# Side-chain swaps in a minibinder against a bacterial RNA polymerase sigma factor

The target is a bacterial RNA polymerase sigma factor, possibly a single domain of it.

Target sequence: MASDFGCPDQITTLGETEEVLFKSLKKLKRPYQDVIILRKIKDLTIKETAEILGWKESKVKTTLFRGLDALRKQMEKEGYVNEKR

Starting binder sequence: SSRREFERLAAEIESLREIVREVFDDDDESPELRRALRELRRAMSRDPTTVDELRAALREERRLAREYLRLLEEADARGEAAQ

This is the structural model for those sequences.
Amino acid sequence: MASDFGCPDQITTLGETEEVLFKSLKKLKRPYQDVIILRKIKDLTIKETAEILGWKESKVKTTLFRGLDALRKQMEKEGYVNEKR
Amino acid sequence: SSRREFERLAAEIESLREIVREVFDDDDESPELRRALRELRRAMSRDPTTVDELRAALREERRLAREYLRLLEEADARGEAAQ
């Protein structure tokens, strides 16, 4: 088996997507980072997230909504999109 | 370039819908909040097929999501005042 005969035209760099995600996340306001990490990365429930942060669940929901929207916008600035121009 | 605009708007509306599904649920006790969420979900069930329809749907879904957020913030502030 010769490595030079590989077909590299579909090189998928999973690290690039994750790199853009964490780079974008670090640019958000601290409360957005905290709520997104707990809910989406640590997979905690809204209730568990509220308990850890010392917030009401409603504040977690509003902060998470705004944070996820801000993350999406920031990732677009960092070049993460599968859209055609 | 109408195809590019369609794809851009379609991605934007799907992103909004994913966020709504992630964050908002029926566990809210307020009838006003439940009604607002039902209206938002009804709007999200549409399947716009043209650029103009996507623009209108995105505008409406954003408005309804902001209204839901406003109602959540008002309920939170009222809870604080009650203490």

Nothing here is measured in a laboratory: all structures and effects on binding are computed predictions.

## R to K at 4, I to L at 19

Computed against the starting binder, R to K at position 4 with I to L at position 19 is negative for binding. Both sit in helix 1, where position 4 makes no lasting target contact. L19 meets target F65, L68 and D69 just as isoleucine does, but binder A65 loses touch with F65. Leucine's different branching may disturb the fit nearby. The start remains the current lead.

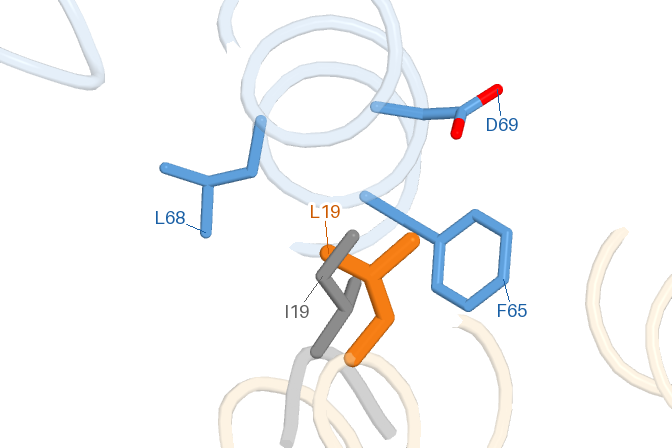
I to L at position 19 beside target F65, L68 and D69, with the old side chain gray, the new one orange and the target blue. Only one of the repeated predictions is pictured each time, with dashes for its possible hydrogen bonds; the text goes by what most predictions agree on, which may be fewer bonds.

## R to T at 8, V to I at 23

Consider R to T at position 8 with V to I at position 23, which sharply worsens predicted binding. Position 8 stays clear of the target. In helix 1, V23 nestles against target K61, L64 and F65, whereas I23 misses F65. The binder shifts, and its L72 leaves target T62, suggesting little room for an extra carbon at 23. Neither swap is kept.

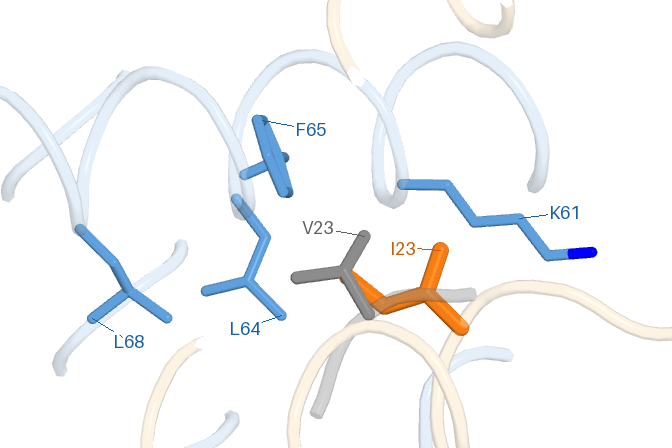
V to I at position 23, with target K61, L64, F65 and L68.

## E to D at 22, L to W at 69

With E to D at position 22 and L to W at position 69, binding drops steeply, per the model. In the current lead, E22 of helix 1 forms salt bridges with target R39 and K40, and L69 of helix 3 rests on target T62 and F65. The variant cannot be placed reliably. A shorter acid may fall short, or tryptophan may crowd the interface, and both are discarded.

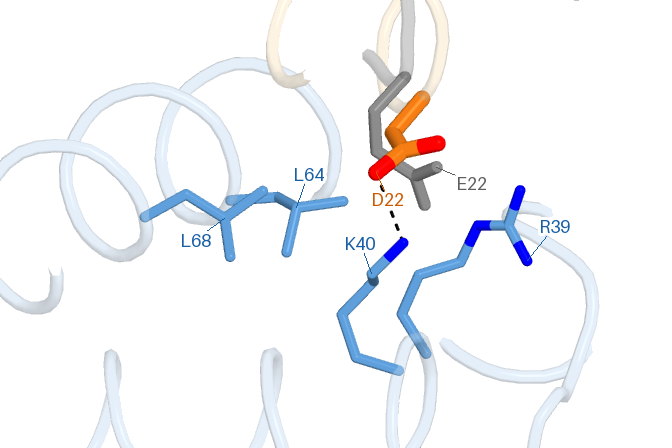
E to D at position 22, with target R39, K40, L64 and L68.

## F to Y at 24, L to V at 72

When it comes to F to Y at position 24 with L to V at position 72, modelled binding gets much worse. The binder's loop residue F24 lies against target F65, a contact Y24 does not sustain. In helix 3, V72 retains leucine's contacts with target S58 and T62. Tyrosine's hydroxyl may suit the nonpolar patch poorly, though the smaller valine could also contribute. The current lead stands.

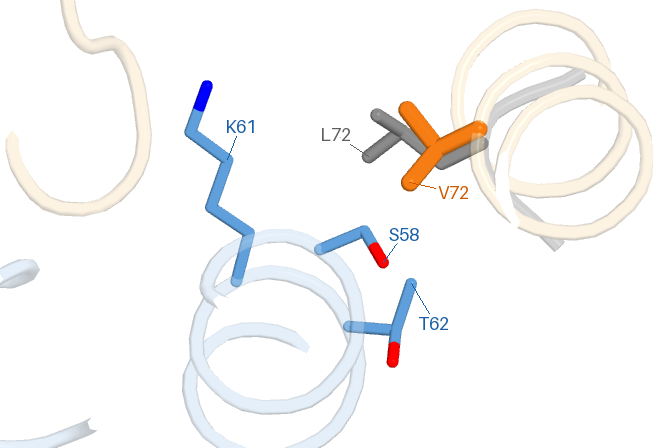
L to V at position 72, with target S58, K61 and T62.

## E to Q at 7, D to N at 25

Compared with the current lead, E to Q at position 7 with D to N at position 25 is computed to be strongly negative for binding. E7 in helix 1 only grazes target K84, while D25 in the loop forms a salt bridge with target K61. Neither neutral amide holds a contact, and the binder docks differently. Losing the charge opposite K61 is the likelier cause. Both swaps are dropped.

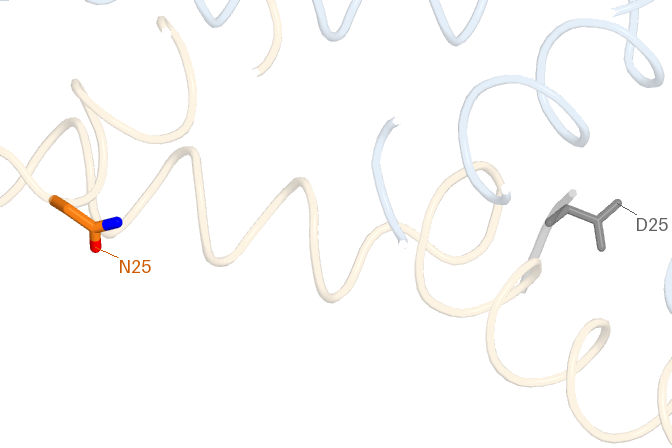
D to N at position 25, with the old binder overlaid on the new pose and no target residue near enough to draw.

## I to A at 19, V to A at 20

Consider I to A at position 19 with V to A at position 20, which worsens predicted binding. A19 still meets target F65 and L68 but no longer reaches D69. Position 20 only brushes F65 in either form. Trimming both side chains probably leaves this nonpolar surface less well covered. The current lead is unchanged.

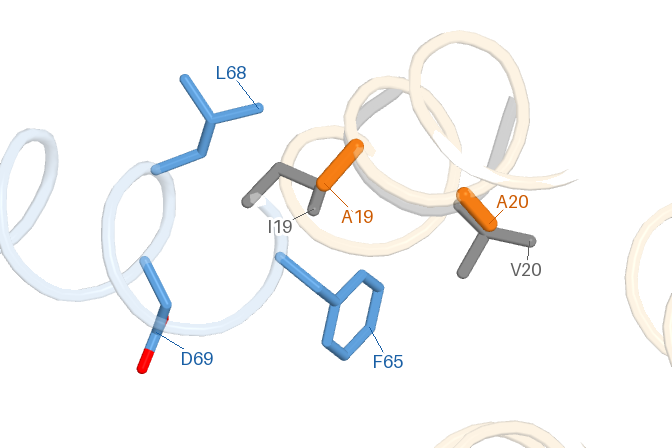
I to A at position 19 and V to A at position 20, with target F65, L68 and D69.

## L to E at 16, D to Y at 28

With L to E at position 16 and D to Y at position 28, modelled binding falls sharply. In the current lead, L16 of helix 1 leans on target F65, and D28 in the loop pairs with target K61. No dependable arrangement emerges for the variant. Placing a charge by the aromatic ring and removing one opposite the lysine are both plausible causes. Neither swap carries forward.

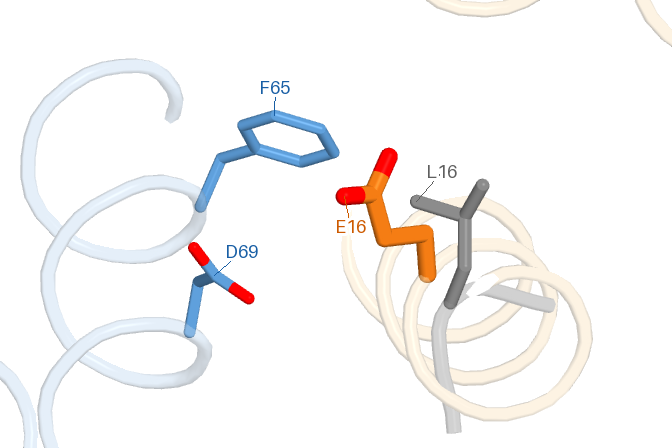
L to E at position 16, with target F65 and D69.

## R to Q at 4, V to Q at 23

As for R to Q at position 4 with V to Q at position 23, predicted binding gets far worse. The variant's placement is uncertain, so its contacts cannot be read. Since R4 has no regular target partner, suspicion falls on the longer, polar glutamine where valine fits among target K61, L64 and F65. The current lead stays.

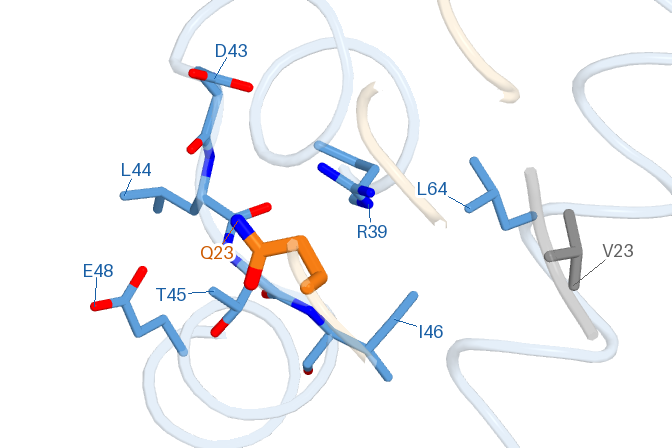
V to Q at position 23, with the variant overlaid on the earlier pose and target residues including R39, L44, I46 and L64.

## L to I at 16, D to E at 25

Computed against the current lead, L to I at position 16 with D to E at position 25 is strongly negative for binding. I16 only skims target F65, where leucine sits firmly. E25 loses the salt bridge to target K61 and merely brushes R39. Both swaps preserve chemical character, which suggests that shape or reach matters at one or both sites. Neither is retained.

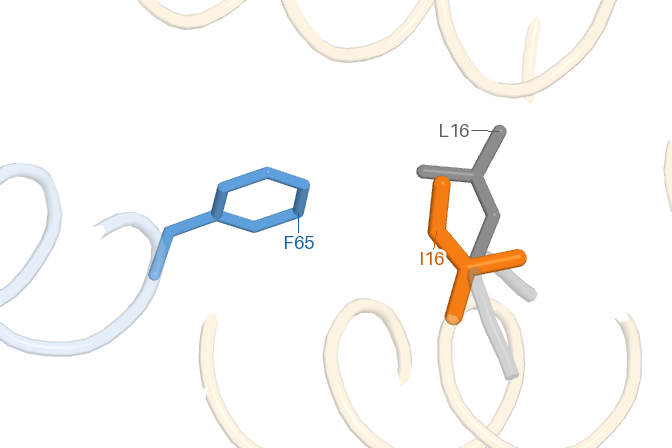
L to I at position 16, with target F65.

## R to M at 8, L to K at 72

Consider R to M at position 8 with L to K at position 72, which greatly weakens predicted binding. R8 lies off the interface, whereas binder L72 contacts target S58 and T62. The variant has no trustworthy docked position. Lysine may be unwelcome because it brings positive charge near target K59 and K61. Both swaps are set aside.

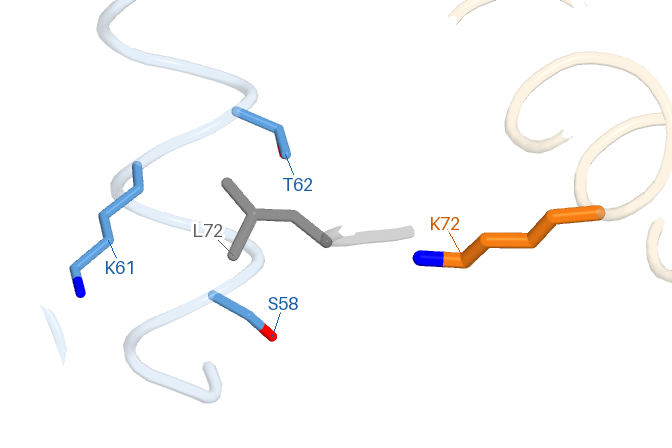
L to K at position 72, with the variant overlaid on the earlier pose and target S58, K61 and T62.

## E to A at 22, D to T at 76

With E to A at position 22 and D to T at position 76, binding drops heavily, per the model. A22 cannot form salt bridges and only grazes target R39 and K40. In helix 3, T76 keeps a hydrogen bond to target S58 but gives up aspartate's salt bridge and backbone hydrogen bond with K56. The binder shifts, perhaps because charge pairing is lost on both helices. The current lead holds.

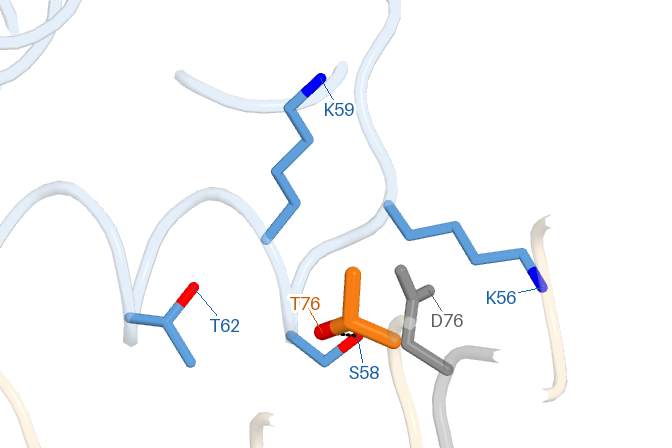
D to T at position 76, with target K56, S58, K59 and T62.

## V to I at 23, D to T at 76

When it comes to V to I at position 23 with D to T at position 76, modelled binding gets much worse. The swaps alter the residue facing target K61, L64 and F65 and the one facing K56 and S58, but the complex is too uncertain to interpret. Each has already appeared in an unfavorable pair, so their effects cannot be separated. This variant is discarded.

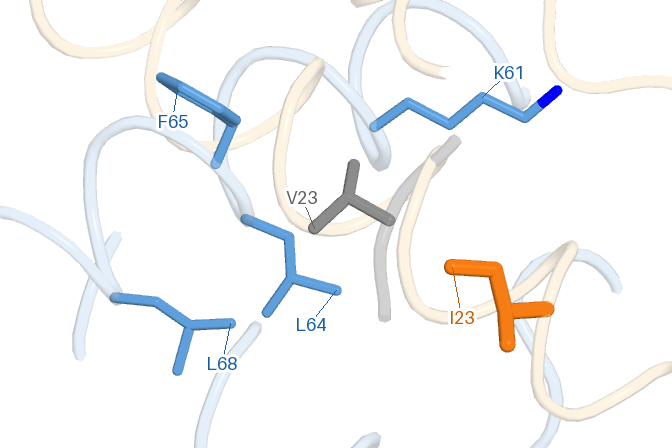
V to I at position 23, with the variant overlaid on the earlier pose and target K61, L64, F65 and L68.

## S to A at 15, E to D at 73

Computed against the current lead, S to A at position 15 with E to D at position 73 is positive for binding. In helix 1, A15 trades serine's hydrogen bond to target R72 for a nonpolar contact with it. In helix 3, D73 keeps the salt bridge to target R66. Alanine favors helices and a shorter acid has less flexibility to lose, but the contacts do not reveal which matters. This variant becomes the current lead.

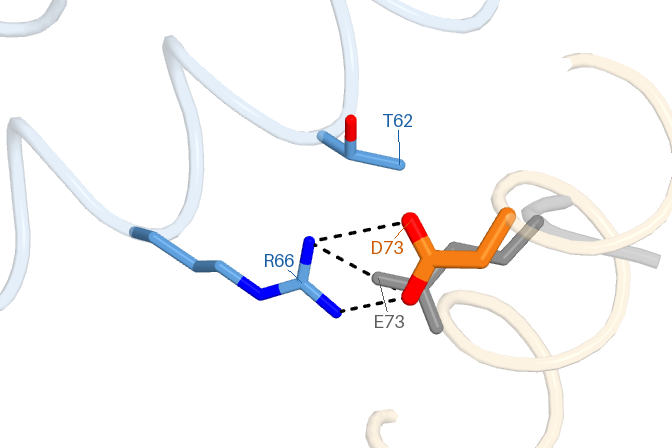
E to D at position 73, with target T62 and R66.

## I to V at 19, E to D at 29

Consider I to V at position 19 with E to D at position 29, which worsens predicted binding. Like alanine, V19 touches target F65 and L68 but misses D69. Loop position 29 pairs with target K61 as either acid. Elsewhere, binder D28 comes close to the like-charged target E57, and binder D76 loses its backbone hydrogen bond to K56. Reduced coverage and repulsion may both contribute. Neither swap is kept.

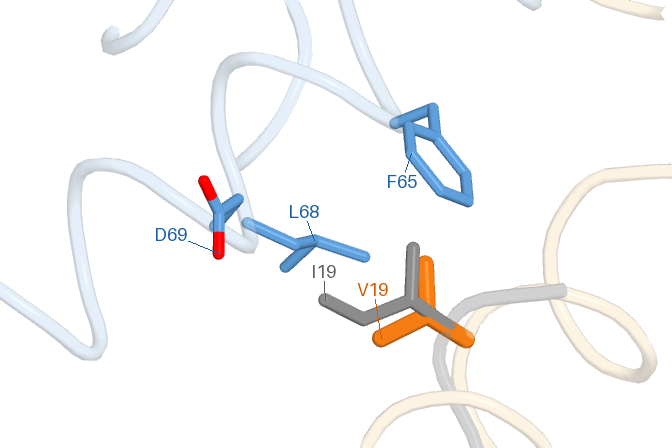
I to V at position 19, with target F65, L68 and D69.

## I to M at 19, D to T at 76

With I to M at position 19 and D to T at position 76, binding rises, per the model. M19 keeps target F65, L68 and D69, and binder V20 now settles against F65, although A15 leaves target R72. In the current lead, D76 has a backbone hydrogen bond to target K56 and rests against K59. T76 stays against K59 and instead hydrogen-bonds to S58 and the K59 backbone, with its own backbone also engaging S58.

Flexible methionine may fit the patch more closely, and threonine's hydroxyl can donate hydrogen bonds as aspartate's carboxylate cannot. T76 also occurs in earlier unfavorable variants, so its value may depend on context, and neither swap earns sole credit. Both enter the current lead.

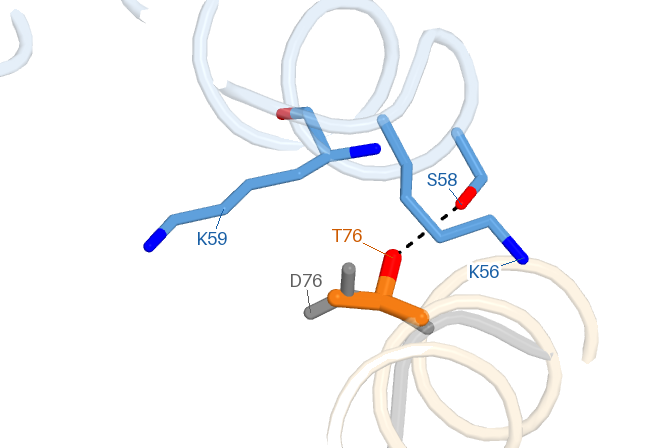
D to T at position 76, with target K56, S58 and K59.

## D to R at 47, G to D at 79

As for D to R at position 47 with G to D at position 79, predicted binding stays about where it is. Loop position 47 has no lasting target contact with either charge. In helix 3, D79 lies against target K56, which glycine only skims, but forms no salt bridge. Binder T76 loses its backbone hydrogen bond to S58, possibly offsetting that contact. The current lead is retained.

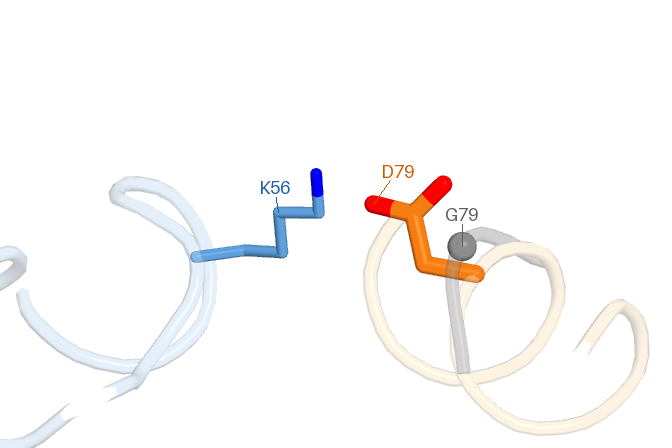
G to D at position 79, with target K56.

## E to R at 7, A to S at 75

Computed against the current lead, E to R at position 7 with A to S at position 75 is essentially flat for binding. Position 7 holds no target contact in either form. In helix 3, S75 brushes target K56 and S58 just as alanine does. Both sites appear peripheral, and neither swap is adopted.

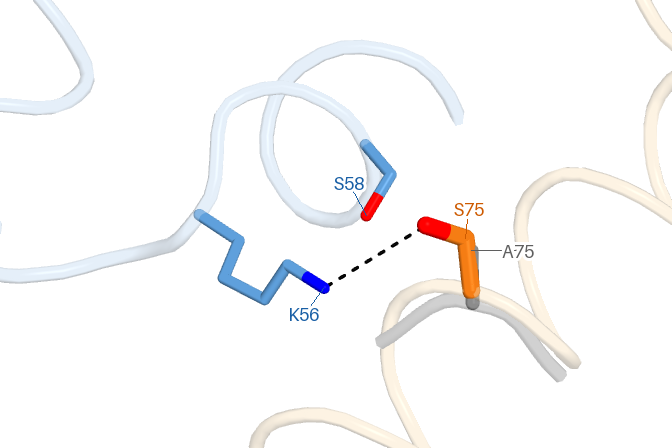
A to S at position 75, with target K56 and S58.

## The final design

The best design overall carries S to A at position 15, I to M at position 19, E to D at position 73 and D to T at position 76. It is predicted to bind better than the start, with a confidently modelled interface.

Final binder sequence: SSRREFERLAAEIEALREMVREVFDDDDESPELRRALRELRRAMSRDPTTVDELRAALREERRLAREYLRLLDEATARGEAAQ

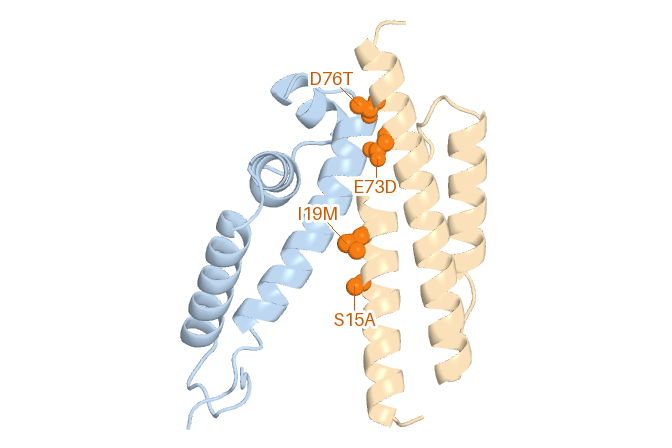
The whole final complex, with the target pale blue, the binder pale orange and side chains that differ from the start as orange spheres.

## What this target wants from a binder

The predictions favor a closely fitted nonpolar surface around target F65, supplied by binder L16, M19, V20, V23, F24 and L69, with L72 covering target S58, K61 and T62. Methionine at 19 belongs to the best combination, while variants with leucine, valine or alanine there fare worse.

Around this core, they favor acids facing the target's basic residues: E22 opposite R39 and K40, D25 and D28 opposite K61, and D73 opposite R66. Threonine at 76 offers hydrogen bonds to target S58 and K59, with a predicted gain seen only alongside A15, M19 and D73.

The models discourage polar or charged residues in the core, larger side chains at 23, 24 or 69, and neutralizing or resizing the acids at 22 and 25. Even isoleucine at 16 warrants caution. Binder positions 7, 47, 75 and 79 appear more tolerant. Because every variant combines two swaps, these preferences for individual positions remain inferences.